# Refining a minibinder against shikimate kinase

The target is shikimate kinase from Bacteroidota.

Target sequence: MRIFLTGFMGCGKTYLGKIIAKKLNYKFIDLDELIEKEQNLSINEIFEKKGEMFFRKLENFFLQKTIKNFKNIVLATGGGTFCFFDNISIINKNGISFYIKTDVKTLIKRLQEEKNKRPLIKNKSKLEMEIFIKKSLKLREKFYLKSHFIFNEKFFNKK

Starting binder: QRARELAGIDEGRLEQFIRYVRRAARFLAKMPPADRASFRVEIDDGITEEELERKLRERLAEVRARQRR

Modelled complex:
Amino acid sequence: MRIFLTGFMGCGKTYLGKIIAKKLNYKFIDLDELIEKEQNLSINEIFEKKGEMFFRKLENFFLQKTIKNFKNIVLATGGGTFCFFDNISIINKNGISFYIKTDVKTLIKRLQEEKNKRPLIKNKSKLEMEIFIKKSLKLREKFYLKSHFIFNEKFFNKK
Amino acid sequence: QRARELAGIDEGRLEQFIRYVRRAARFLAKMPPADRASFRVEIDDGITEEELERKLRERLAEVRARQRR
């Protein structure tokens, strides 16, 4: 079975995805890292040199290629993957999708701790970052909510 | 490299999540691809395996009832 993880940046898709893949003895793929490797360019360089729509076409292509090539995988999608083309339908027809739901306060805390590692927030003040996260999540969450399963990340906390 | 993005992962809860993933996979495999596209279940942090099983069975029964029409 193919397992697809979605959620906002800082929700822990890649970290959780690697752990799940190890427990299942499945291959782990981060879609953004796959695209960067195949293009020999960072996501930012692809946007700058070729534009966003070119990146979204690559995203759609490599999603389908991964499904064709692998039957047992854990795939962490990019934060925008669910928002373009028929990617949600492709994912939900060919595997199981999980939205890792993280409250805004937790996202802000995690992203502030990793601010220097994330180009989109690196140069933002704390207030600017909070506004960015709230606005961006509001625009994108309607797509994440189309996942098969919505898991609150608090599920992973010890009771 | 870990934990900063998903701090506080309890090992027992992780094993429980893996069991939920495997169970969900079995239920979705019983559905036509088109019906899988619309299938949705929200999982609370306090949910038990028995509650998850009930939710999955109810949703599968709803899908099967729609197919008979």

Every complex described here is a computer model, and every binding outcome is a prediction rather than a measurement.

## Mutant 1

Modelling places A24M, R36K and A37Q above the starting design. The binder's Ala24 touches only the target's Phe149, whereas Met24 also reaches Phe98 and Phe151, plausibly filling space among these aromatic rings. Lys36 preserves arginine's hydrogen bonds, and Gln37 trades a hydrogen bond to target Asn92 for one to Ser89. All three changes are carried forward, though their separate contributions are unknown.

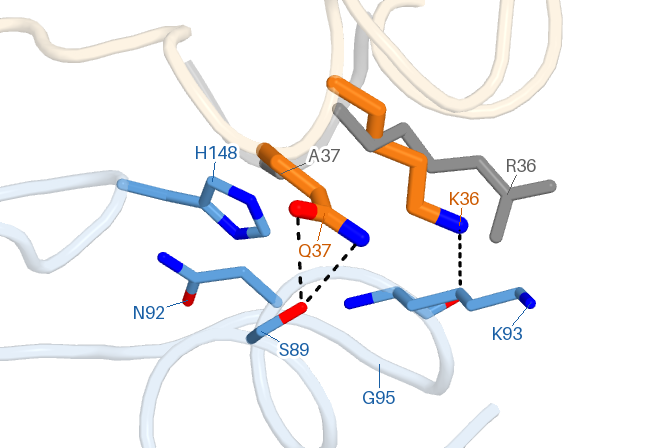
R36K and A37Q near target Ser89, Asn92, Lys93 and His148, with old side chains gray, new ones orange and target residues blue. Here and below, any dashes link polar atoms that lie close in one sampled model; a bond that most other predictions lack is treated as absent in the text.

## Mutant 2

With R4L, L6A and Q37L, predicted binding stays about the same. Leu4 gives up a salt bridge with target Glu113 to lean on Ile19, while Ala6 loses leucine's contacts with target Tyr15, Leu16 and Glu153. Leu37 rests against target Ser89 and Lys93 without glutamine's hydrogen bond. Gains and losses may cancel, and nothing is kept.

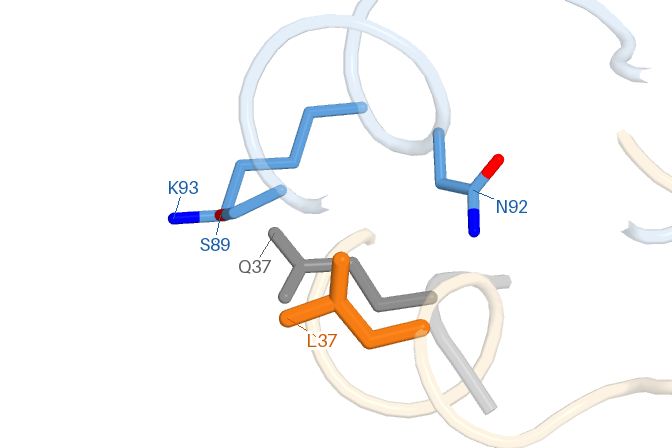
Q37L beside target Ser89, Asn92 and Lys93.

## Mutant 3

After E15Y, Q16Y and F39A, modelled binding deteriorates sharply. Neither new tyrosine finds a steady partner, so Gln16's contact with target Phe155 disappears. Shrinking the binder's Phe39 also removes its ring from target Phe149. Uncovering these hydrophobic side chains may explain why the mutant falls short and is dropped.

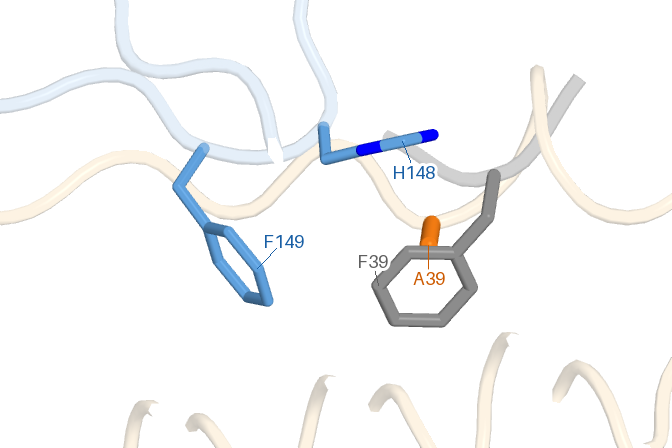
F39A beside target His148 and Phe149.

## Mutant 4

The interface with I9M, A25P and K36D is predicted to bind much worse. Met9 moves from target Tyr15 to Leu16, Ile19 and Phe156. Pro25 adds contact with target Ile96, but proline may strain the binder's second helix. Asp36 exchanges hydrogen bonds with target Lys93 and His148 for a salt bridge to Lys146. Despite the new contacts, the changes are discarded.

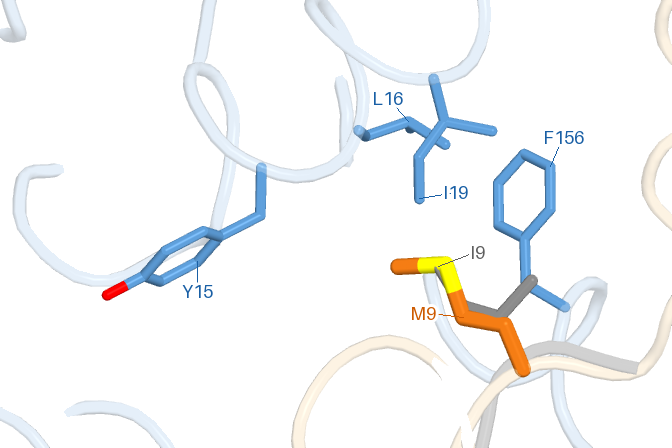
I9M among target Tyr15, Leu16, Ile19 and Phe156.

## Mutant 5

The expected affinity with E11D, L28V and I43T trails that of the best design so far. Asp11, shorter than glutamate, loses the salt bridge to target Lys23, and Val28 no longer reaches target Ile96 or His148. Thr43 stays paired with target Ile150 but leaves Phe149. Each side chain is smaller than before, which may loosen the fit. None is retained.

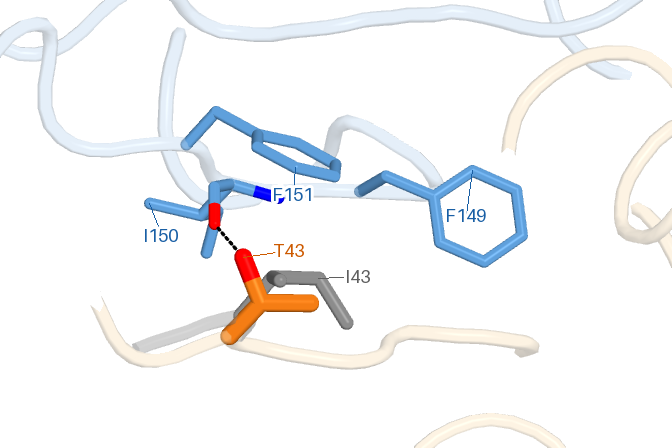
I43T beside target Phe149, Ile150 and Phe151.

## Mutant 6

Modelling ranks A3R, R40A and I43Y below the best design so far. Arg3 loses alanine's contact with target Glu114. Ala40 forms backbone hydrogen bonds with target Ser147 and His148, but sheds arginine's contacts with Leu145 and Ile150. Tyr43 swaps target Phe149 for Phe155, and its ring may be too bulky for this strand position. The mutant is set aside.

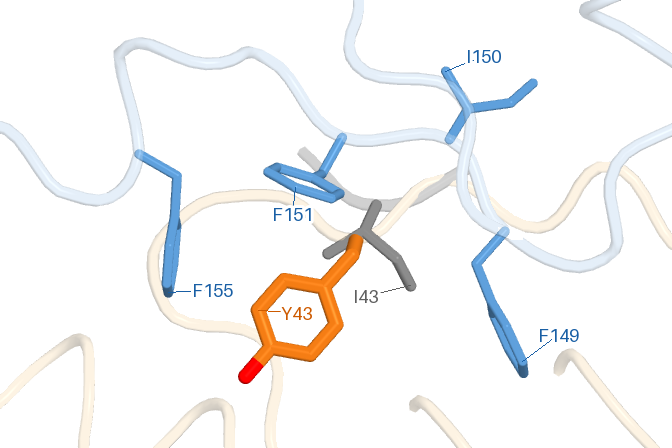
I43Y near target Phe149, Ile150, Phe151 and Phe155.

## Mutant 7

For G8A, R13V and D45L, binding is predicted to weaken. The target's C-terminal tail loses polar partners: Val13 lacks arginine's hydrogen bond to the Phe155 backbone, and Leu45 cannot replace aspartate's salt bridge with Lys159. Ala8 makes no steady contact, and the nearby binder residue Asp10 lets go of target Phe156 and Lys158. A looser hold on the tail is a plausible cause, and the changes are not kept.

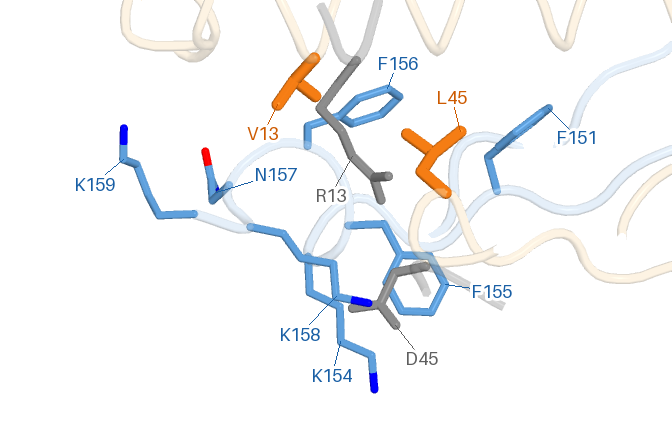
R13V and D45L near target Phe151, Lys154, Phe155, Phe156 and Lys159.

## Mutant 8

Computed binding falls steeply after G8A, L14S, K36E and I43R. The model cannot place this binder with confidence, so its contacts are unknown. Chemistry suggests possible causes: serine replaces a leucine lying against target Ile19, arginine brings charge to a site beside target Phe149 and Phe151, and Glu36 reverses a charge. The mutant is abandoned.

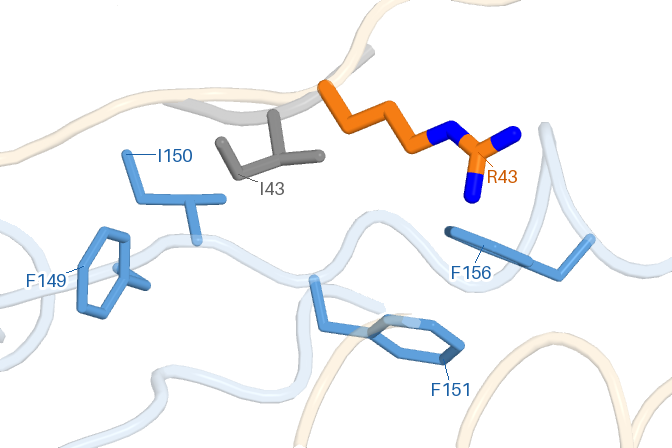
I43R with target Phe149, Ile150, Phe151 and Phe156.

## Mutant 9

With I9Y, L28F and L56E, the modelled interface binds worse. Tyr9 gains target Leu16, Phe156 and a hydrogen bond to Glu153, but the binder's Leu6 loses its contacts in the same area, so the gain may be only an exchange. Phe28 meets the same partners as leucine, while charged Glu56 gives up a hydrophobic contact with target Phe149. The best design so far stands.

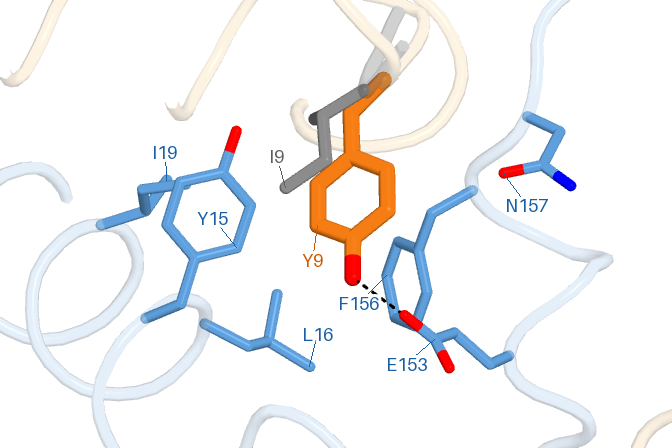
I9Y among target Tyr15, Leu16, Glu153 and Phe156.

## Mutant 10

The predicted affinity with A7L, A25M, L28M and D45R exceeds that of the best design so far. Leu7 settles against target Gly12, Tyr15 and Arg110, as the binder's Leu6 withdraws. Where Ala25 touches only target Met1, Met25 also covers Ile3, Leu24, Tyr26 and Ile96. Met28 keeps leucine's partners. Arg45 replaces a salt bridge with hydrogen bonds to the backbone of target Lys154, Asn157 and Lys158. Broader hydrophobic coverage probably contributes, and all four changes are carried forward.

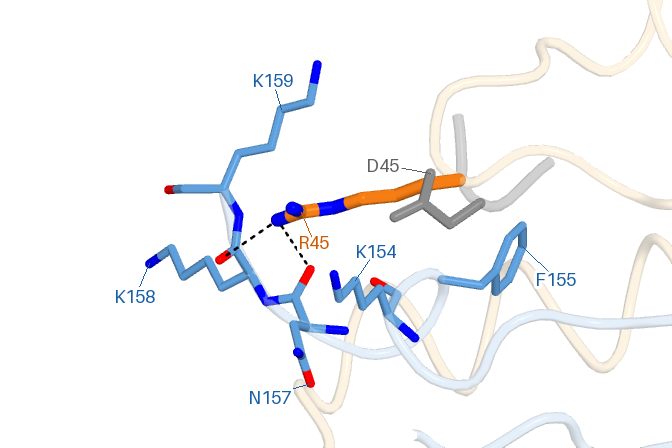
D45R beside target Lys154, Phe155, Asn157, Lys158 and Lys159.

## Mutant 11

Modelling puts R4L, E42T and L56M ahead of the best design so far. Leu4 and Met56 keep their predecessors' partners, target Tyr15 and Phe149 respectively. Thr42, whose branched shape suits a strand, adds target Asn152 to its contact with Ile150. The binder's unchanged Phe17 now also reaches target Leu16 and Ile100, hinting at a snugger overall fit. These changes are adopted together.

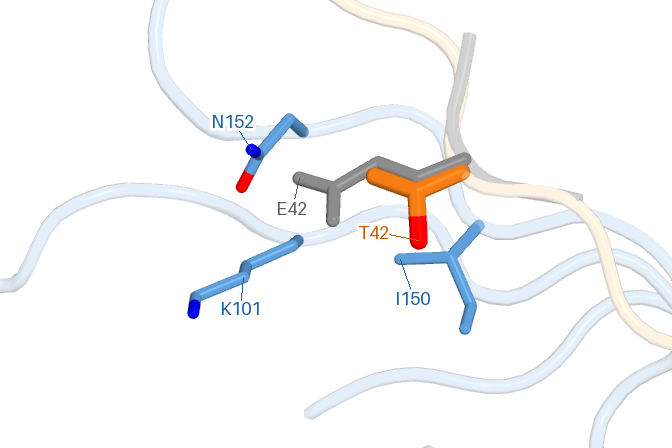
E42T near target Lys101, Ile150 and Asn152.

## Mutant 12

For F17Q, V21A, V41I and T42S, expected binding deteriorates greatly. Polar Gln17 loses phenylalanine's contacts with target Leu16, Ile20, Ile100 and Phe155, and Ala21 also falls short of Ile20. On the binder's strand, Ile41 loses its backbone pairing with target Ile150, and Ser42 has no steady partner. Both the hydrophobic center and the strand appear weakened, and nothing is carried forward.

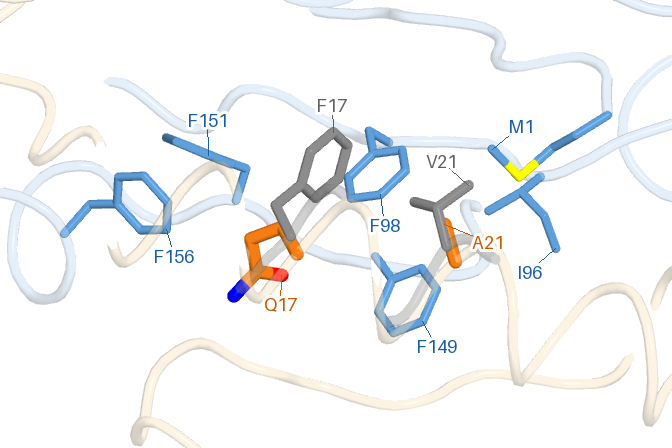
F17Q and V21A, with the old binder laid onto the new pose, near target Ile96, Phe98, Phe149, Phe151 and Phe156.

## Mutant 13

Modelled binding remains comparable after A3D, P33V and I43V. Asp3 touches target Tyr15 as alanine does, and Val33 gains contact with target Lys93. Val43, branched and hydrophobic like isoleucine, preserves the backbone pairing with target Ile150 and Asn152 and still meets Phe151 and Phe155. Without a clear gain, the best design so far stays.

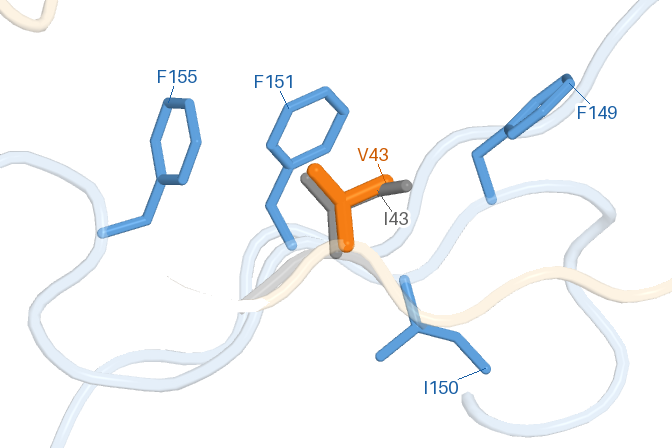
I43V beside target Phe149, Ile150, Phe151 and Phe155.

## Mutant 14

The interface with I18M, S38R and I43V is predicted to bind worse. Met18 shifts from target Ile19 toward Ile20 and Leu24, while Arg38, like serine, makes no steady contact. Val43 now lacks target Asn152 and Phe155, and the binder's Leu7 loses target Arg110. Since mutant 13 tolerates I43V, the other changes or their combination with it are likelier causes. The mutant is dropped.

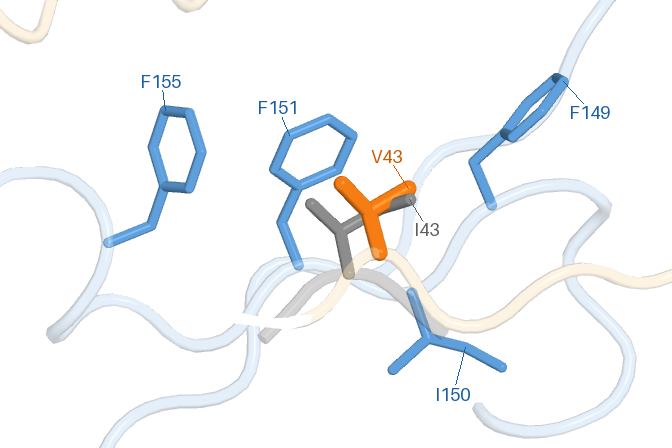
I43V with target Phe149, Ile150, Phe151 and Phe155.

## Mutant 15

The computed affinity with L4M, L7F, K36E and R45L lags far behind that of the best design so far. Met4 hydrogen-bonds to target Tyr15 instead of packing against it, and Phe7 loses a hydrogen bond to target Arg110. Glu36 and Leu45 keep their predecessors' partners, while the binder's Phe17 loses target Leu16 and Ile100. These shifts do not fully explain so large a drop, although the changes remove two positive charges and add a negative one. None is kept.

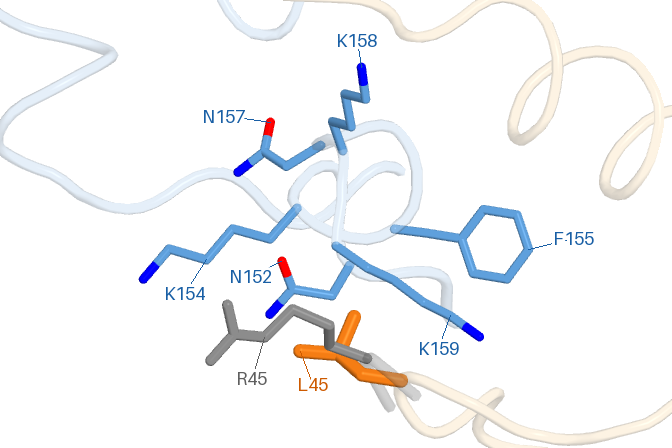
R45L near target Asn152, Lys154, Phe155 and Lys159.

## Mutant 16

Modelling places A3D, D35E and I43V about level with the best design so far. Asp3 again touches target Tyr15, and binder position 35 has no steady partner with either acid. Val43 keeps the strand pairing and its contacts with target Phe151 and Phe155, suggesting that valine can stand in for isoleucine. The changes are not adopted.

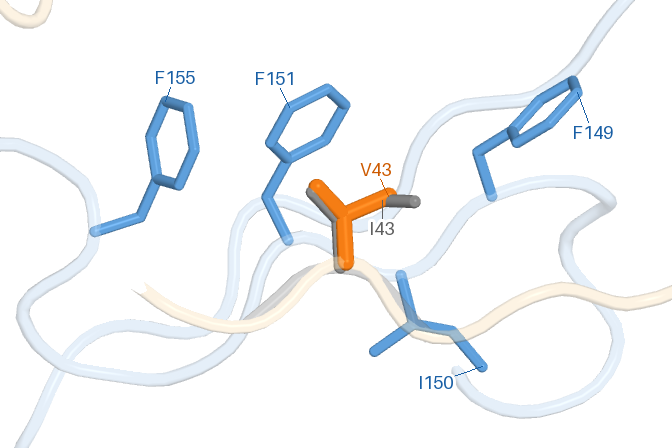
I43V near target Phe149, Ile150, Phe151 and Phe155.

## The final design

Mutant 11 is the best overall, combining its own changes with those of mutants 1 and 10. It is predicted to bind far better than the starting design, with a confidently modelled interface.

Final binder: QRALELLGIDEGRLEQFIRYVRRMMRFMAKMPPADKQSFRVTIDRGITEEELERKMRERLAEVRARQRR

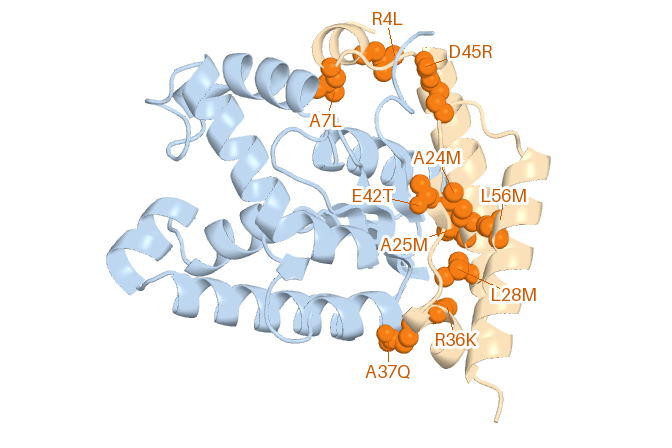
The final complex, with the target pale blue, the binder pale orange and side chains that differ from the start as orange spheres.

## What this target wants from a binder

Above all, the predictions favor hydrophobic coverage by the binder's second helix. Phe17 and Val21 cover the area around target Ile20, Phe98 and Phe151, while long, flexible methionines at 24, 25 and 28 extend across Met1, Ile3, Ile96 and Phe149. The binder's Phe39 and Met56 also meet Phe149, and its Leu4, Leu7 and Ile9 gather around target Tyr15.

They also favor a binder strand paired with the target's backbone from His148 to Asn152, with branched side chains: valine at 41, threonine at 42, and isoleucine or valine at 43. The preferred designs have a positive residue at 36 and arginines at 13 and 45 against the target's tail.

The predictions argue against an acid at binder position 36, proline at 25, leucine at 45, polar or bulky residues at 43, and smaller or more polar replacements at 14, 17, 21, 28, 39 and 56. Because changes always come in groups, these preferences are inferences rather than isolated effects.